# A nanobody against a DUF2917 domain-containing protein from Burkholderiales

Target sequence: MTSNQPFELPPGQALRLPTRPQALLQVLRGRVWLTCAGDLDDHFLSAGQQWPLGAAGVVIEADGPTPVQLRVAAQTGGRAEPVVPAAALSR

Starting nanobody: QVQLVESGGGLVQPGGSLRLSCAASGITSIPRTMGWYRQAPGKQRELVARSILLLPPVYADSVKGRFTISRDNDKSTVYLQMNSLKPEDTAVYYCNIRWRELGYPGMQESWGQGTQVTVSS

Backbone model:
Amino acid sequence: MTSNQPFELPPGQALRLPTRPQALLQVLRGRVWLTCAGDLDDHFLSAGQQWPLGAAGVVIEADGPTPVQLRVAAQTGGRAEPVVPAAALSR
Amino acid sequence: QVQLVESGGGLVQPGGSLRLSCAASGITSIPRTMGWYRQAPGKQRELVARSILLLPPVYADSVKGRFTISRDNDKSTVYLQMNSLKPEDTAVYYCNIRWRELGYPGMQESWGQGTQVTVSS
């Protein structure tokens, strides 16, 4: 996925997102089912939530019968220090 | 109705090999995750290997280099090739899948009934 343009993912379609340093997957509308190779749990994200793509690649698909709208955005803040986990960025 | 049937367990000497199979039926989609867990008497069930669609497989540290997971999506079947078996590998091995019912939100999880693997010295 290139830069900040929103995209839709229709139900029933899985999408692999590779590791991308200093990038966040943002959920703009709907709910997404996310699986991460380095994590034993599945994750469900709703509109307004986000997931860092810097540590591991993920597979996503819409949760339920409607498309989800997403964006991959650069992590702002510009810090050279260790990146704070996504929970510290949810505001 | 989803059913998981494991096969391939048995008794083997240390250093031997076994191949487990788990066939899923009653599924309308390719499962996102298919995998193997094991439980020895008196212990908690632990992950052995997980095949995740579109991602690399995941292995417990104790089996890396000895066990290989693979899947055949056309047959909804997952395999576990177990080489260089040790007595510590003795357990009931359970197949697990995570899948979604078409048209419904949420993920479903199903377990097999288990197959015994015994590695005796």

The site centred on the target's strand residues W33, T35, V59 and E61, flanked by loops carrying L40, D42 and D63. Binder R32, in CDR1, lay against those strands. CDR2 covered target A14, A37, L40 and V59, while CDR3 reached target W33 and the nearby acidic residues.

Numbering is sequential along each chain. All structures and outcomes were computed, and none was confirmed by experiment.

## CDR2 and CDR3 around the strands

The first design combined L55Y with M107S and ranked far worse than the start. Binder L55 had rested on target A37, V58 and V59, and binder M107 on target W33 and D42. The variant could not be placed reliably, so crowding by tyrosine and lost packing from serine are only possible explanations.

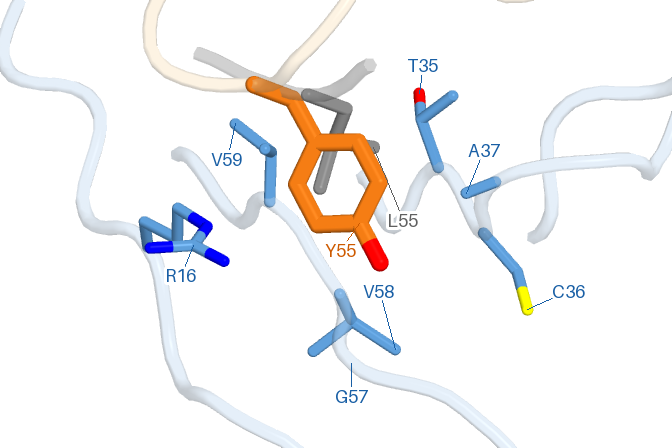
Binder L55Y is shown near target A37, V58 and V59, with the old side chain gray, the new one orange and target residues blue. Each close-up shows one of several predicted models, with close polar atoms joined by dashes; the description keeps to bonds found in a majority of the models.

R50E with L55D was strongly disfavored by the calculation. Binder R50 had hydrogen-bonded to the backbone of target L40. No dependable pose emerged, but the changes plausibly put one carboxylate beside an acidic loop and another on a nonpolar patch.

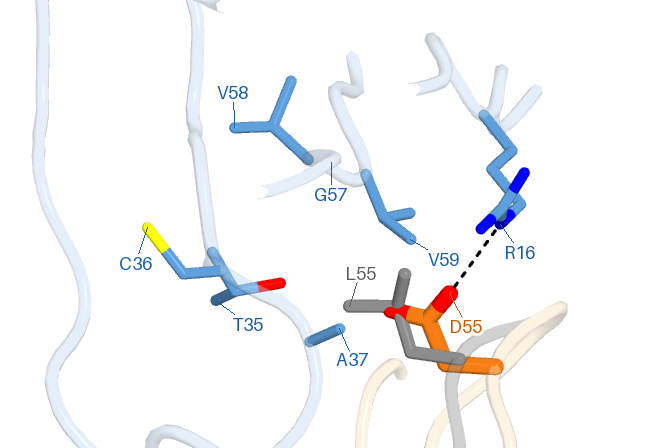
Binder L55D is shown with target A37, V58 and V59.

P105N with G106A underperformed in silico. Binder P105 had grazed target D63 and G64, and the backbone of binder G106 had bonded to that aspartate. Replacing proline and glycine may have reshaped the loop, though the placement was too uncertain to tell.

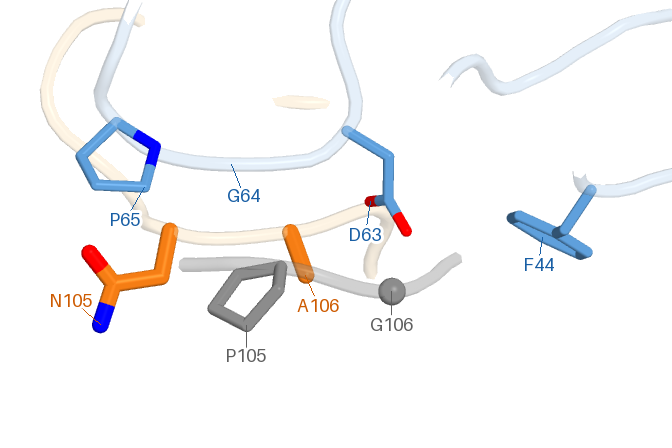
Binder P105N and G106A are shown beside target F44, D63, G64 and P65.

L54M with R100S ranked better than the start and became the working design. Binder M54 kept leucine's contacts with target A14 and V59, adding packing and a backbone hydrogen bond with target R16. Binder R100 had lain on target W33 and formed a salt bridge with target E61; serine simply hydrogen-bonded to that glutamate. Either methionine's reach or the reduced bulk at 100 could have helped.

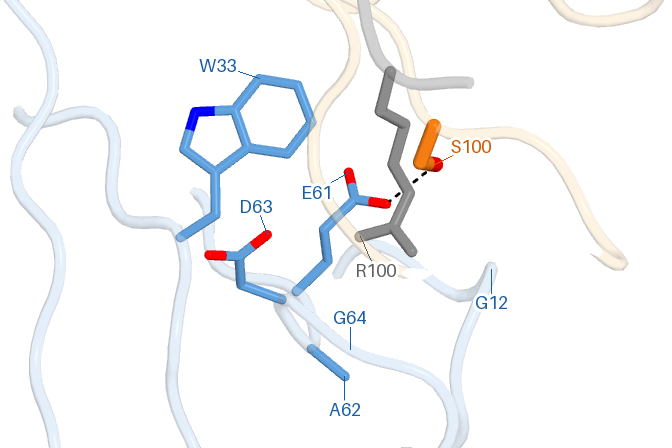
Binder R100S is shown with target W33, E61 and A62.

R50A with I52V outperformed that design in silico, and both changes were carried forward. Binder A50 still touched target L40 but gave up arginine's backbone bonds to that loop and its salt bridge with target D42. Binder V52 sat on target T35, as isoleucine had. Elsewhere, binder S29 and I30 gained hydrogen bonds to target R91, and binder L53 met target L89. Smaller side chains may have let the nanobody settle against this C-terminal tail.

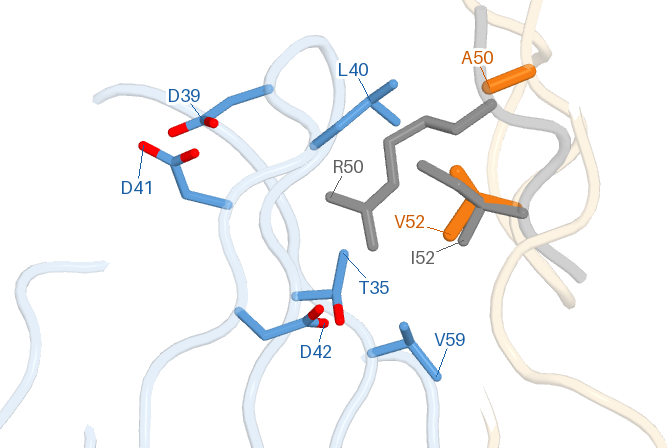
Binder R50A and I52V are shown near target T35, L40 and D42.

## The central strands and the target's tail

R32K with V52Y ranked far worse than the working design. Lysine preserved arginine's hydrogen bond to target T35 and salt bridge with target E61. Tyrosine reached target D39 and L40, but binder A50 and V58 lost that leucine, and binder M54 lost target V59. The ring may have wedged CDR2 away.

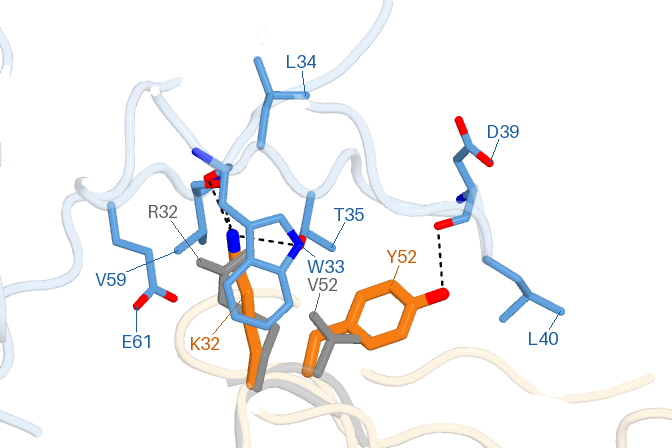
Binder R32K and V52Y are shown with target W33, T35, L40 and E61.

Pairing R32K with A50R was expected to reduce affinity. This time lysine lacked the salt bridge with target E61. Binder R50 recovered its bonds to the target's L40–D42 loop, while binder S29, I30 and L53 lost tail contacts, apparently a poor trade.

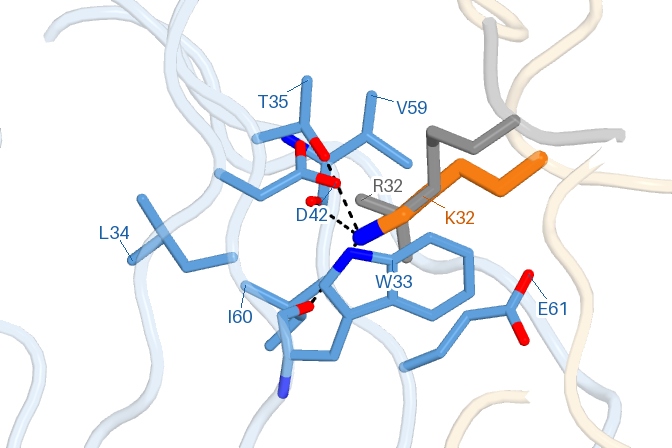
Binder R32K is shown against target W33, T35, V59 and E61.

L53Y with G103R underperformed by a wide margin in silico. Binder residue 53 moved from target L89 and R91 to target A14, and the CDR1 hydrogen bonds to the tail disappeared. Binder R103 only brushed target P65, offering little evident compensation.

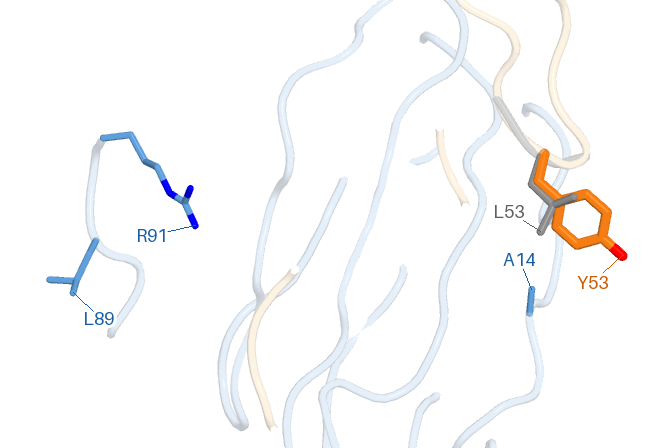
Binder L53Y is shown with target A14, L89 and R91.

The paired reversions M54L and S100R were disfavored by the calculation. Leucine kept most of methionine's contacts but missed target L89. Arginine regained its salt bridge with target E61, yet serine's bond to target R91 went, as did those from CDR1. Again, the tail seemed to matter more than an added ion pair.

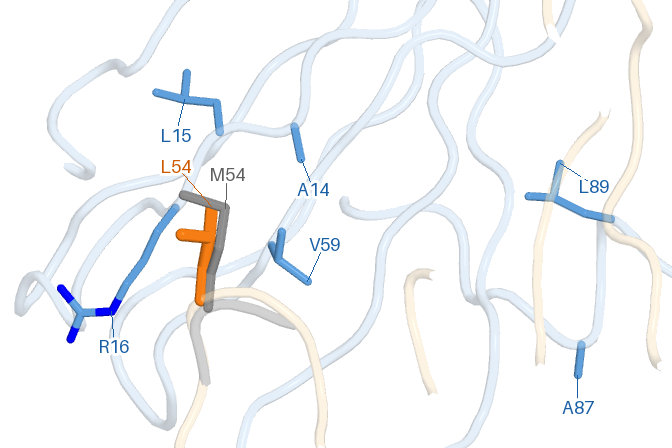
Binder M54L is shown among target A14, L15, R16, V59 and L89.

S29I with S100G ranked far worse. Both binder serines had hydrogen-bonded to target R91, and neither replacement had a hydroxyl. That loss is a reasonable explanation, although there was no trustworthy pose to check it against.

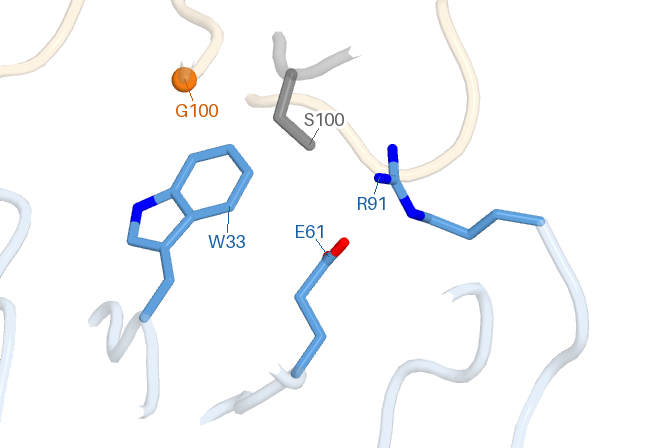
Binder S100G, laid onto the earlier design's pose, is shown with target W33, E61 and R91.

R32I with L53I was expected to reduce affinity sharply. Binder I32 touched target W33 and R91 but could not reproduce arginine's polar bonds to target T35 and E61. Binder I53 held target L89 and let go of target R91. The missing central bonds were probably costly, though neither change was tested alone.

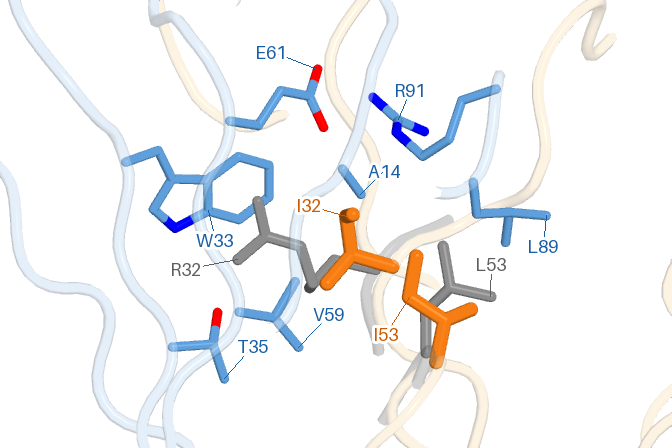
Binder R32I and L53I are shown with target W33, T35, E61, L89 and R91.

## The acidic residues around target W33

A50R with M107L was heavily disfavored by the calculation. Leucine retained methionine's packing on target W33 and F44 and also touched target D42. Arginine paired with that aspartate, and binder S29, I30 and L53 again lost tail contacts. The recurrence suggested that a long side chain at 50 competed with holding the tail.

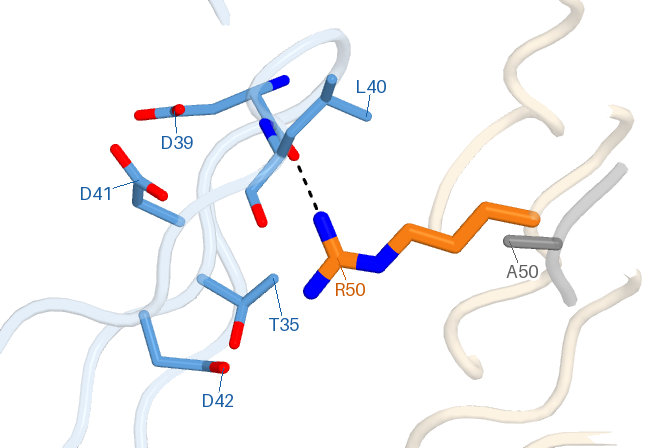
Binder A50R is shown beside target D39, L40, D41 and D42.

M54L with S100D ranked far worse. Leucine kept all of methionine's partners here. Aspartate formed a salt bridge with target R91 but sat close to the like charge of target E61. Since M54L had cost less alongside S100R, repulsion at 100 is a plausible reason for the larger drop.

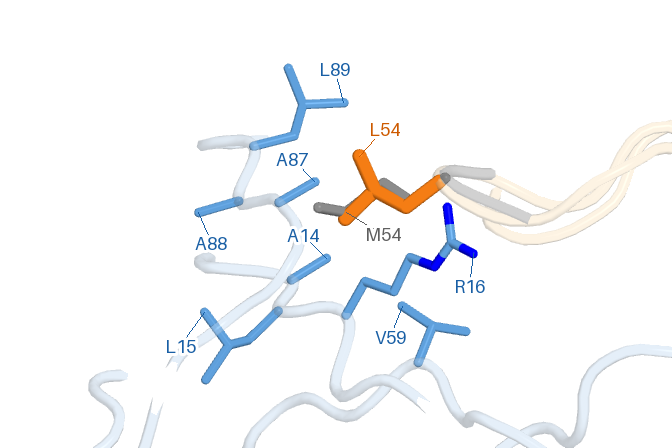
Binder M54L is shown near target A14, R16, V59 and L89.

L102V with M107N was expected to enhance affinity, and both changes entered the working design. Valine kept leucine's contact with target P11 and added target G12. Asparagine stayed against target W33 and F44 while gaining a hydrogen bond to target D42, although binder V58 lost target L40. An amide may suit this mixed aromatic and acidic surface, but the gain could have come from either change.

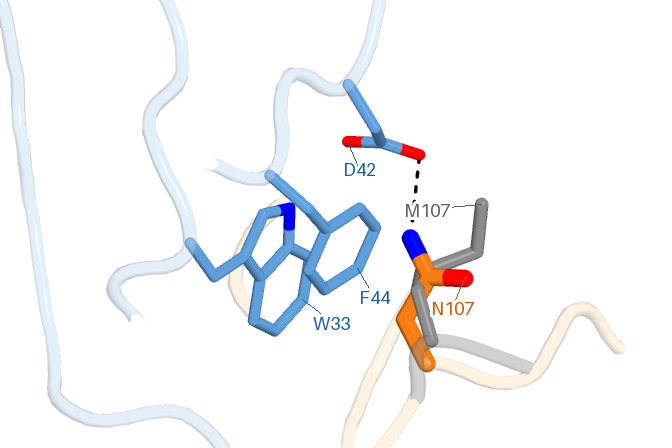
Binder M107N is shown with target W33, D42 and F44.

## CDR1 between the strands and the tail

I30S with R32H greatly underperformed the new working design in silico. Binder I30 had held target R91 through packing and a backbone bond, while binder R32 had spanned target W33, T35, V59 and E61. Histidine, shorter and mostly neutral, probably could not do the same, but the variant's position was unresolved.

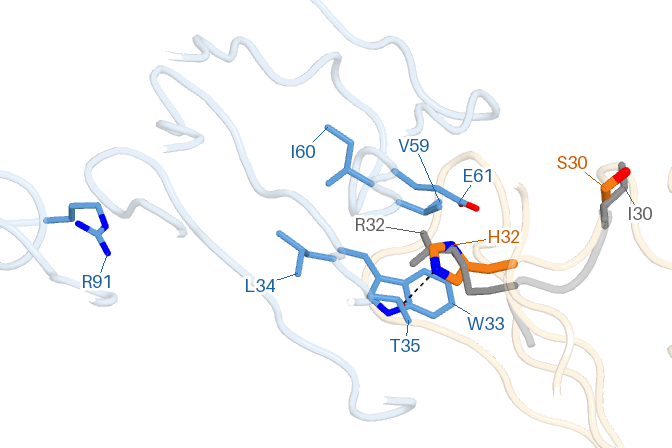
Binder R32H and I30S are shown with target W33, T35, E61 and R91.

P31D with R32L ranked far worse. Binder P31 had only skimmed target R91, though it may have shaped CDR1. Leucine could not supply arginine's salt bridge or side-chain hydrogen bond. With no reliable placement, both explanations remain inferences.

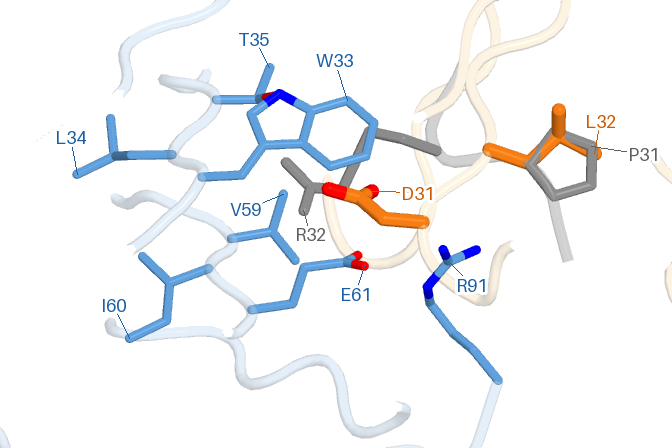
Binder R32L and P31D, laid onto the earlier design's pose, are shown with target W33, T35, E61 and R91.

## The whole interface

The best design carried R50A, I52V, L54M, R100S, L102V and M107N. It ranked far better than the start, and its interface was predicted with confidence.

Final nanobody: QVQLVESGGGLVQPGGSLRLSCAASGITSIPRTMGWYRQAPGKQRELVAASVLMLPPVYADSVKGRFTISRDNDKSTVYLQMNSLKPEDTAVYYCNIRWSEVGYPGNQESWGQGTQVTVSS

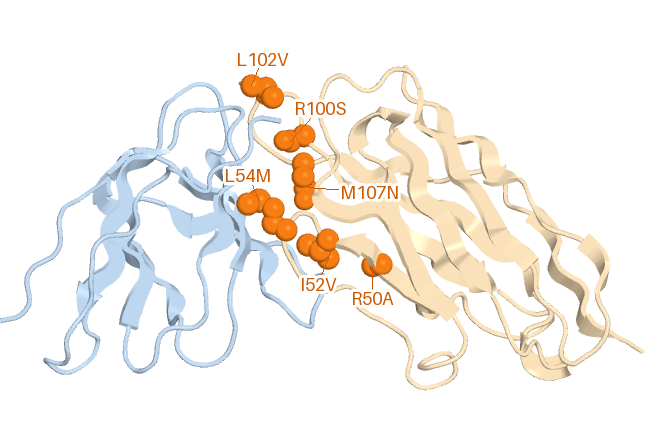
The final complex is shown with the target pale blue, the binder pale orange and side chains that differ from the start as orange spheres.

Because changes came in pairs, preferences at single positions are tentative. At the centre, the predictions favored arginine at binder position 32, lying across target W33 and V59 and bonding to target T35 and E61. In CDR2 they favored small nonpolar residues at 50 and 52, leucine at 53 and 55, and methionine at 54. Binder S29, the I30 backbone and a small, neutral hydroxyl side chain at 100 held target R91. Along CDR3, valine at 102 met target P11 and G12, the G106 backbone bonded to target D63, and arginine at 98 and an amide at 107 engaged target D42.

The predictions disfavored designs that replaced binder R32, put tyrosine at 52, 53 or 55, or introduced acids at 50, 55 or 100. They also disfavored those restoring arginine at 50 or 100, where a regained salt bridge came with lost contacts to the target's tail.